# Changing a minibinder against 5-hydroxyisourate hydrolase

The target is 5-hydroxyisourate hydrolase from the Terrabacteria group.

Target sequence: MSLSTHVLDAALGRPAAGVAVALTAPDGTVREGVTDDDGRIGDLAPGALPGGTYRLRFDTGSYFSATGQAGFYPEVVVAVTVDADRPHTHVPLLLSPFSYSTYRGS

Starting binder: HLSLAARVIFSIIDRIEESFIRQVEGYPNYEALKRIIRLIMDDLREQRAGAGNLKEAKEDLRQELIAIKGIFLAMFGVNLDISEFERELSQ

Computed backbone of the complex, before any changes:
């Protein structure tokens, strides 16, 4: 079972490239990645994830600074439930300077 | 190699994409909305490339469309009409 994310810049209407993301597993293990030109991290958590609560931390402050946007969020942290019985968990983030949305991609 | 279930779901997603793009044509930020819709639809396809159970894939997609409709209203003030697809995906 694996986990992926996709960060979209909802204000500029494009993928949010260069966003640093940290994934914290239930046991405290941290995996890190940076979104590519399509706004994706393809192997943030490849394979064999145990079920439980995971936390995604997005460095949105650095992203806003790098793109010349005045944003409200120095970071975004999303806690999600990973079900070990699912083959994959996908967590998109739609990011604007003063609003964000996330949902479970299925 | 796509299963039969995935091929059916991709066909539905293609129609959803076309419908959503038409629905945003009157908005001042149309170009950005169009790009966001295409990126979301690409996610929907990618997540369903391994679908093996059509009924489950339809229900998952139906729930995700409800979320996308809510997001578009909240973030963009765009009220996407999903009723045609919601009914189809419930069958």
């Amino acid at each position: 079972m694996s986990l992926s994310t996709h960060v979209l810049d909802a204000a500029l209407g494009r993928p949010a490239a260069g966003v640093a993301v940290a994934l914290t597993a239930p046991d405290g293990t941290v995996r890190e990645g940076v979104t590519d030109d399509d706004g994706r991290i393809g192997d943030l958590a490849p394979g064999a994830l145990p079920g439980g609560t995971y936390r995604l931390r997005f460095d949105t402050g650095s992203y806003f600074s790098a793109t010349g946007q005045a944003g409200f969020y120095p970071e975004v942290v999303v806690a999600v439930t990973v079900d070990a019985d699912r083959p994959h968990t996908h967590v998109p983030l739609l990011l604007s300077p003063f609003s964000y949305s996330t949902y479970r991609g299925s | 190699h796509l299963s039969l279930a995935a091929r059916v779901i991709f066909s539905i997603i293609d129609r959803i994409e076309e419908s959503f793009i038409r629905q945003v044509e009157g908005y001042p930020n149309y170009e950005a909305l169009k790009r966001i819709i295409r990126l979301i639809m690409d996610d929907l396809r990618e997540q369903r490339a391994g679908a093996g159970n059509l009924k489950e894939a339809k229900e998952d997609l139906r729930q995700e469309l409800i979320a996308i409709k809510g997001i578009f209203l909240a973030m963009f003030g765009v009220n996407l009409d999903i009723s045609e697809f919601e009914r189809e995906l419930s069958q």

Each effect described rests on a model's rating of the interface, so structures and outcomes alike are computed, not measured.

## Round 1: L39T and Q63Y

This pair is predicted to impair binding. In the binder's second helix, L39 packs against target L8, R14 and P15, whereas the shorter, more polar threonine reaches only L8. Position 63, in the third helix, makes no lasting contact before or after, so lost packing is a plausible cause.

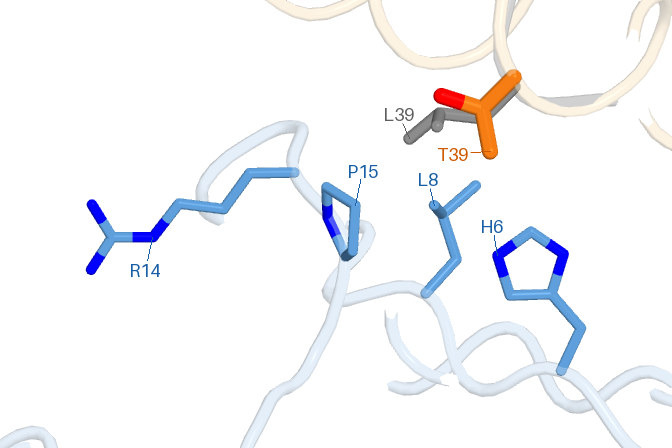
L39T beside target L8, R14 and P15, with the old side chain gray, the new one orange and target residues blue. Each close-up shows one of several predicted models, with close polar atoms joined by dashes; the description keeps to bonds found in a majority of the models.

## Round 2: R48Y and E64S

The predicted effect is neutral, and the starting design remains the running best. Binder R48 and E64 both give up hydrogen bonds to target S106, and serine is too short to keep the glutamate's packing on Y103 and G105. These contacts at the target's tail appear dispensable here.

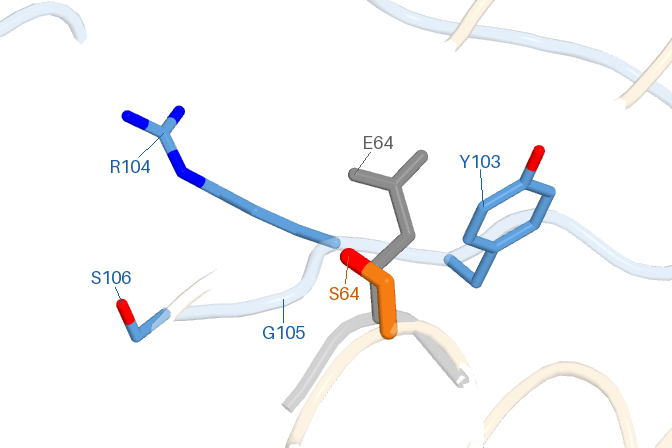
E64S with target Y103, G105 and S106.

## Round 3: L39Y and M75R

Together these changes are predicted to be deleterious. They replace two hydrophobic binder residues: L39, on target L8, R14 and P15, and M75, on target L94 and Y100. The variant cannot be placed reliably on the target, so its contacts offer no explanation.

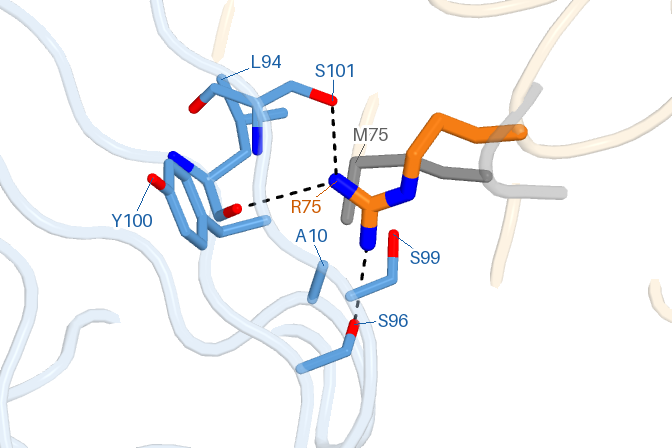
M75R with target L94 and Y100.

## Round 4: E64Y and M75L

The variant is a poorer predicted binder. Tyrosine at 64 keeps only the packing on target G105, and the hydrogen bonds to S106 disappear. Leucine at 75 still meets target L94 but trades Y100 for S99. Round 2 tolerates losing the S106 bonds, so the new side chains' shapes may matter more.

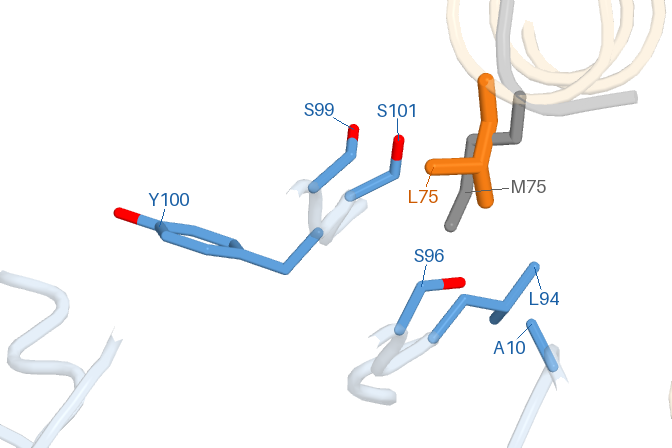
M75L with target L94, S99 and Y100.

## Round 5: M75R

Alone, M75R is predicted to be neutral and is not kept. Arginine retains the packing on target L94 and Y100 and adds hydrogen bonds to S96, S99, S101 and the L94 backbone. Binder R35, I36 and F76 meanwhile lose contacts with the target's A10–G13 stretch, perhaps canceling the gain. This result points to L39Y, alone or in combination, as the liability in round 3.

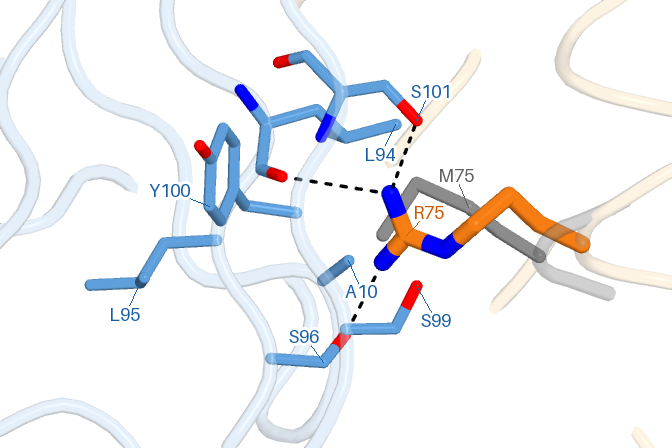
M75R with target L94, S96, S99 and S101.

## Round 6: I36Y and R48H

These changes are predicted to impair binding severely. Binder I36 normally lies against target L8, A10 and G13, and R48 bonds to S106. No dependable model of the complex emerges. Since replacing R48 is tolerated in round 2, a tyrosine too large for position 36 is the likelier problem.

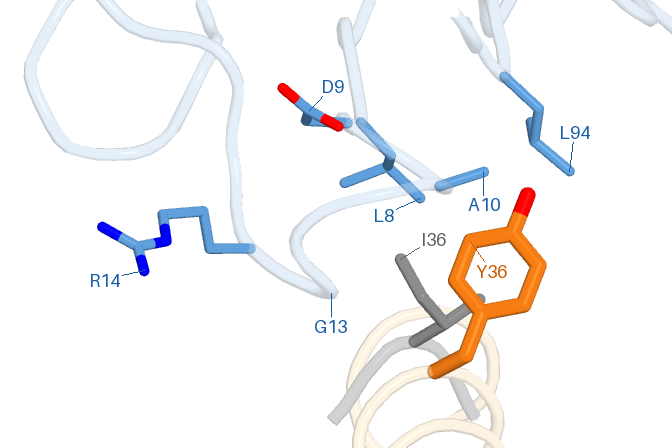
I36Y with target L8, A10 and G13.

## Round 7: L44R

L44R is predicted to be beneficial and joins the running best. The leucine, in the second helix, has no persistent target contact. Arginine packs on target G105 and hydrogen-bonds to its backbone, probably because it combines reach with a hydrogen-donating tip. The gain comes even though binder R48 and D60 release target S106 and binder E64 leaves Y103.

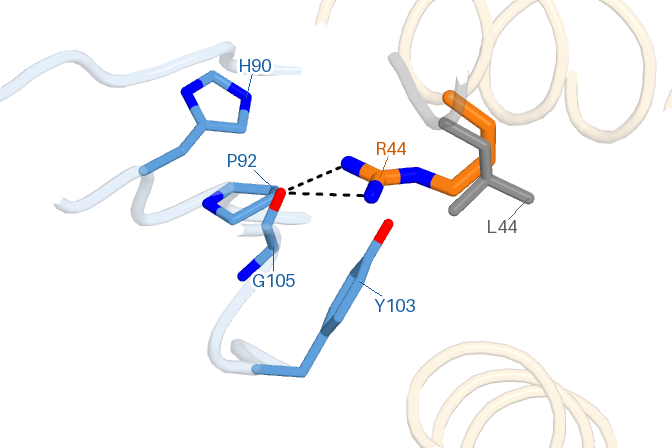
L44R with target Y103 and G105.

## Round 8: M75R

With R44 in place, M75R is predicted to be strongly deleterious. Arginine forms the same hydrogen bonds as in round 5, but of methionine's packing on target L94, S99, Y100 and S101, only that on S99 survives. Binder R35 and F76 again lose their contacts with target L12 and A10. Polar bonds may be a poor substitute for this packing, and a change tolerated in one background need not transfer to another.

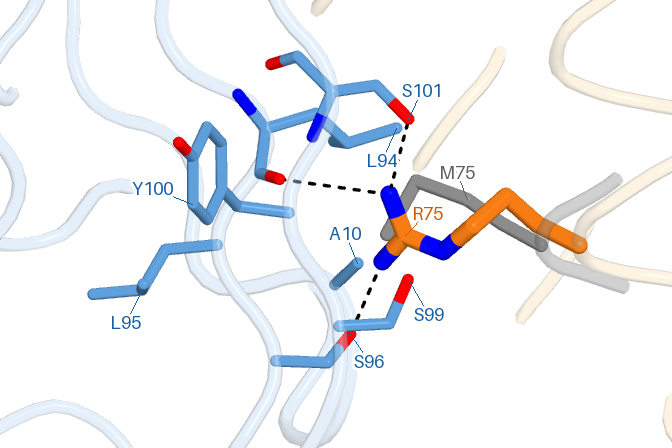
M75R with target L94, S99, Y100 and S101.

## Round 9: E46H and E56Q

The pair is predicted to improve binding, and both changes are carried forward. Histidine at 46 still packs on target R40 but gives up the salt bridge, while position 56 stays out of steady contact. Elsewhere, binder I40 gains packing on target L8, R44 packs on Y103, and D60 forms a salt bridge with R86. The benefit may therefore be indirect, and neither change can be credited alone.

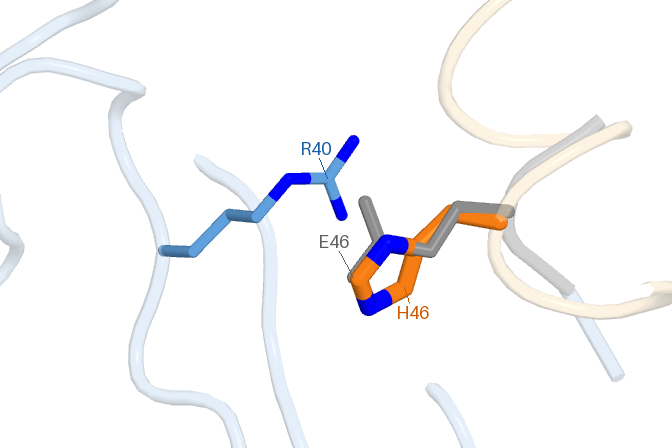
E46H with target R40.

## Round 10: L39I and A67W

A much poorer predicted binder results. Isoleucine at 39 keeps leucine's partners, target L8, R14 and P15. Tryptophan at 67, in the third helix, packs on target Y103 as alanine does and also reaches R104. However, binder R44, D60 and E64 each lose an interaction, suggesting that the large ring unsettles its neighbors, although isoleucine's branching could also contribute.

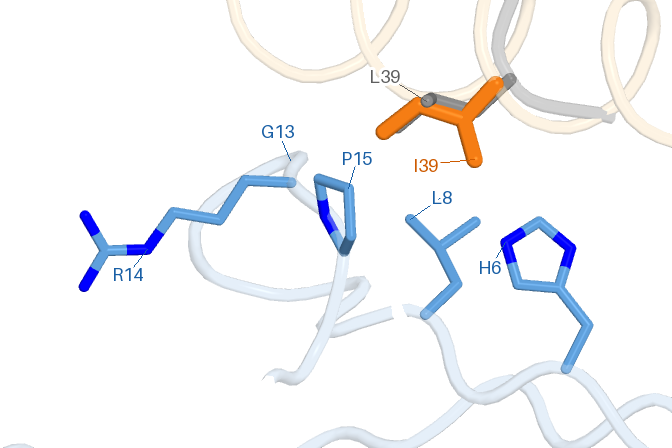
L39I with target L8, R14 and P15.

## Round 11: R48K and D60M

These changes are predicted to be neutral, leaving the running best unchanged. Binder R48 only grazes the target's tail, and lysine makes no regular contact. Methionine at 60 exchanges the salt bridge with target R86 for packing on S106, so that charge pair seems replaceable.

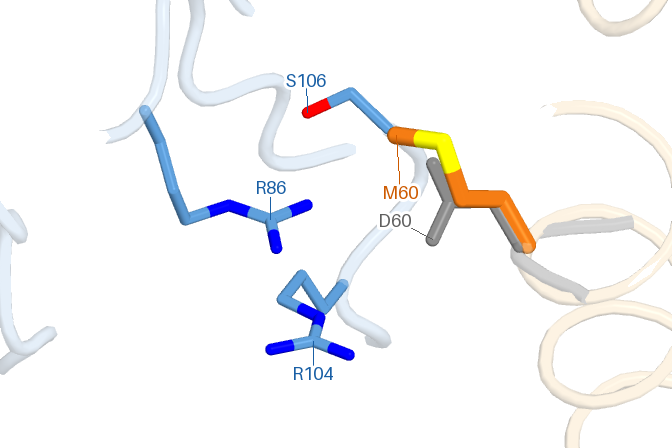
D60M with target R86 and S106.

## Round 12: R48Y and M75R

The combination is predicted to be highly deleterious, and the complex cannot be modeled with confidence. Binder R48 has little contact to lose, whereas M75 packs on target L94 and Y100. Round 8 makes M75R the stronger suspect.

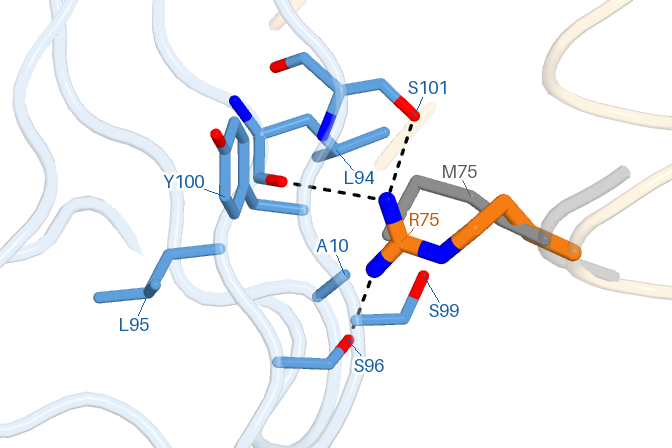
M75R with target L94 and Y100.

## Round 13: D43N and R44T

Changing these neighbors is predicted to impair binding greatly. Asparagine at 43 hydrogen-bonds to target H6, R40 and H90, but lacks the charge for aspartate's salt bridge with R40. Threonine at 44 merely brushes target S106, losing arginine's hydrogen bonds and packing with Y103 and G105. Either loss could account for the result.

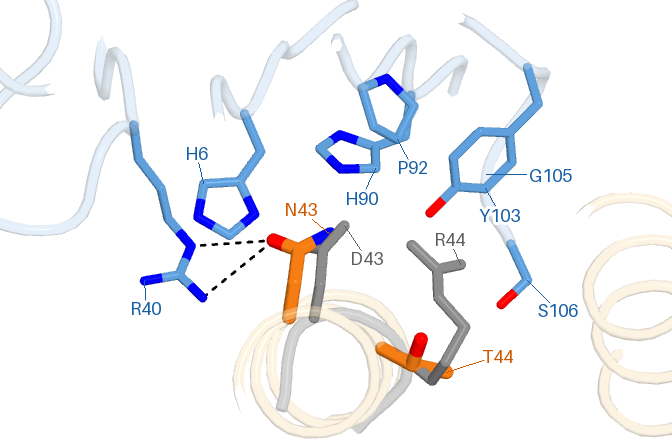
D43N and R44T with target H6, R40, H90, Y103 and G105.

## Round 14: I40F and I68Y

This variant is a far poorer predicted binder. Phenylalanine at binder position 40 adds target L94 to the existing contact with L8, and tyrosine at 68 stays on target Y103. Yet binder R44 stops packing on Y103 and shifts from G105 to the S106 backbone. The added bulk may displace it from a more favorable position.

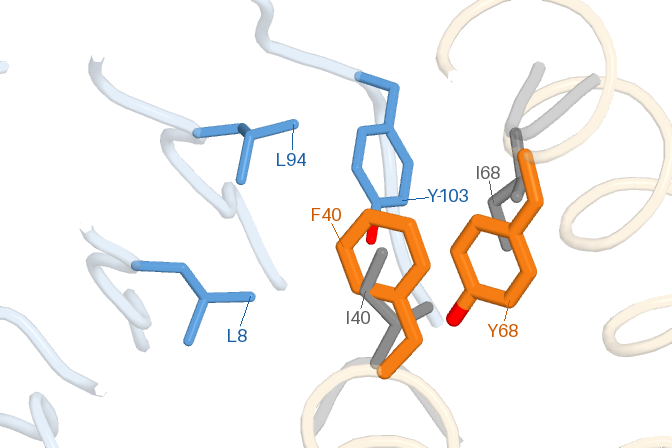
I40F and I68Y with target L8, L94 and Y103.

## Round 15: L39Q and E64P

The predicted effect is strongly deleterious. Glutamine at 39 brings a polar amide to target L8 and P15 and loses R14. Proline at 64 packs on target Y103 and G105 but drops the bond to the S106 backbone. Lacking a backbone amide hydrogen, it may also distort the third helix.

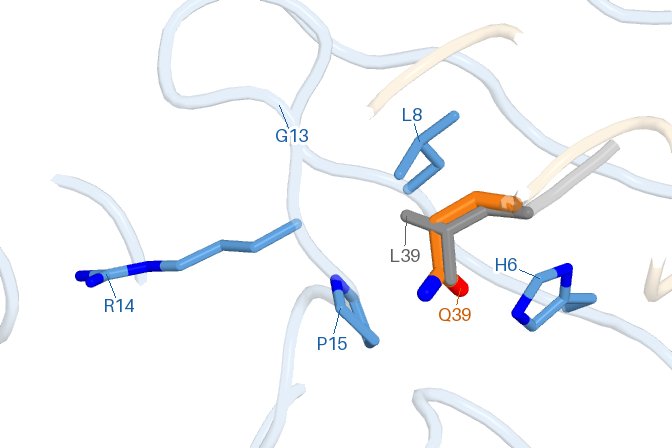
L39Q with target L8, R14 and P15.

## Round 16: R35N and R44E

The pair is predicted to impair binding. Asparagine at 35 keeps the hydrogen bond to the target's G13 backbone but not the one to L12. Glutamate at 44 scarcely meets target Y103 and loses G105, as expected of a side chain that cannot donate to a backbone carbonyl. Binder R48 and E64 gain bonds to target S106, apparently without compensating.

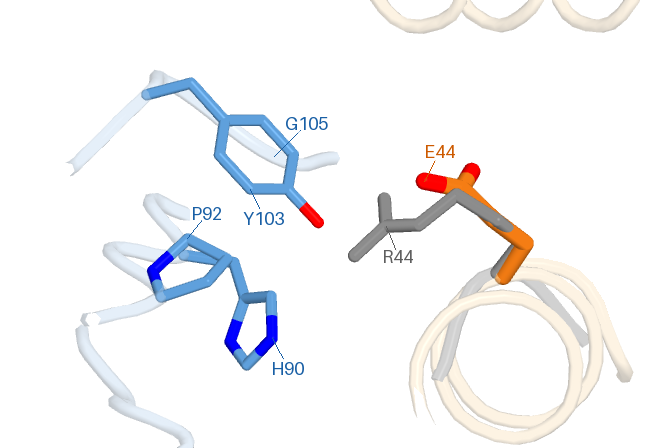
R44E with target Y103 and G105.

## Round 17: H46F and A67F

These two phenylalanines are predicted to be very deleterious. Each keeps its predecessor's partner, target R40 for position 46 and Y103 for position 67. Binder R44, however, stops packing on target Y103 and G105, and binder I40 leaves L8. As in round 10, a ring at 67 accompanies a disturbed R44, which hints at crowding.

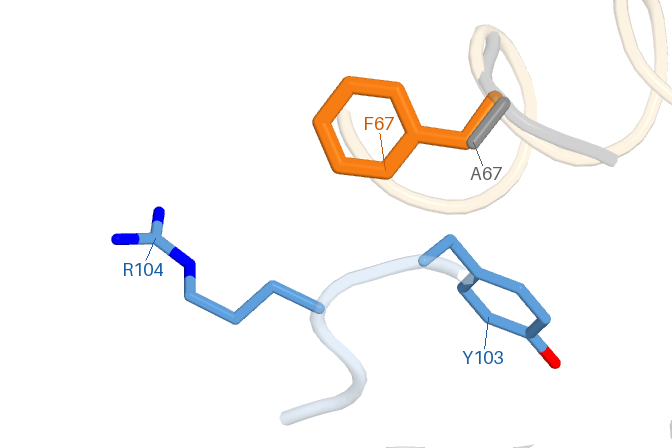
A67F with target Y103 and R104.

## Round 18: A32L and I36L

The variant is a better predicted binder and becomes the running best. In the second helix, leucine at 32 lightly skims target A10 through G13, where alanine only approaches G13. Leucine at 36 keeps the packing on A10 and G13. Binder D43 gains a hydrogen bond to target H6, while binder I40, R44 and M75 lose some packing. A closer fit to the A10–G13 turn is possible, but the contacts do not clearly explain the gain.

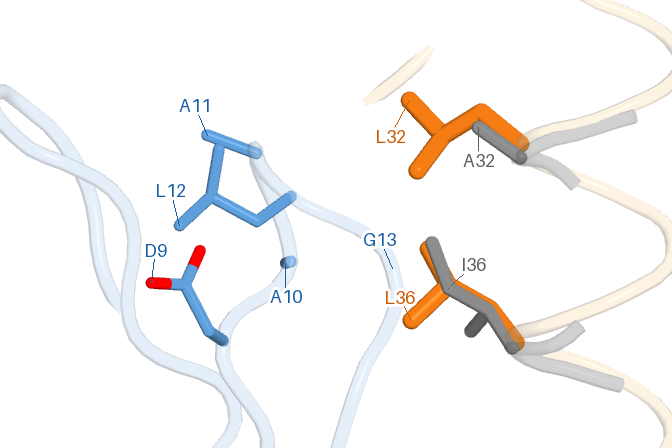
A32L and I36L with target A10, A11, L12 and G13.

## Round 19: D43Y

D43Y is predicted to impair binding severely, and no trustworthy binding arrangement is found. The binder's aspartate hydrogen-bonds to target H6 and H90 and pairs with target R40. Tyrosine removes the charge and adds a ring that this polar site probably cannot accommodate.

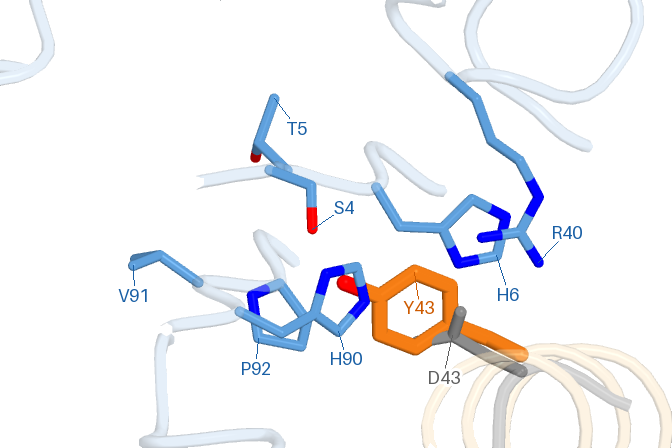
D43Y laid onto the earlier design's pose, with target H6, R40 and H90.

## The resulting design

The best design comes from round 18 and carries A32L, I36L, L44R, E46H and E56Q. It is a far better predicted binder than the start, with a confidently modeled interface.

Final binder: HLSLAARVIFSIIDRIEESFIRQVEGYPNYELLKRLIRLIMDDRRHQRAGAGNLKQAKEDLRQELIAIKGIFLAMFGVNLDISEFERELSQ

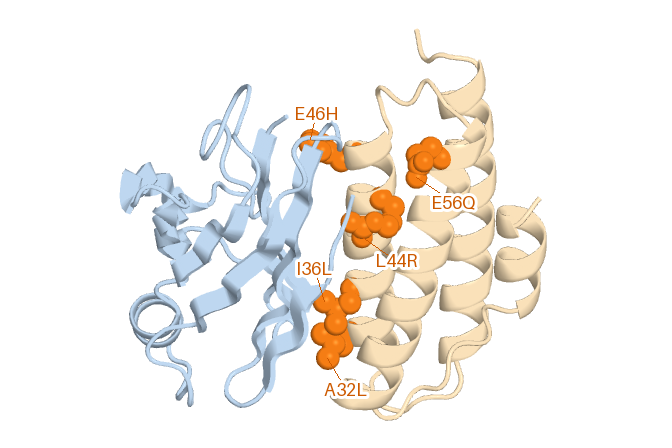
The final complex, with the target pale blue, the binder pale orange and side chains that differ from the start as orange spheres.

## What this target wants from a binder

The predictions favor two anchors on the binder's second helix, each supported by a single change. Position 43 suits a small, acidic side chain among target H6, R40 and H90. Position 44 suits arginine, whose long, hydrogen-donating side chain reaches target Y103 and the G105 backbone.

Along the same helix, the models favor leucines at 32, 36 and 39, facing the target's L8–P15 stretch, with binder R35 bonding to the L12 and G13 backbone. On the third helix, A67, I68 and I71 present aliphatic surfaces to target Y103. These preferences are less certain, because they come from paired changes or, for I71, from contacts alone.

The salt bridges from binder positions 46 and 60 appear optional, as do side-chain bonds to target S106. The predictions argue against aromatic rings at 36, 39, 40, 43, 67 and 68, polar residues at 39, proline at 64, and arginine in place of M75 once R44 is present. Overall, they favor side chains that fit without disturbing D43 and R44 over those that simply add contacts.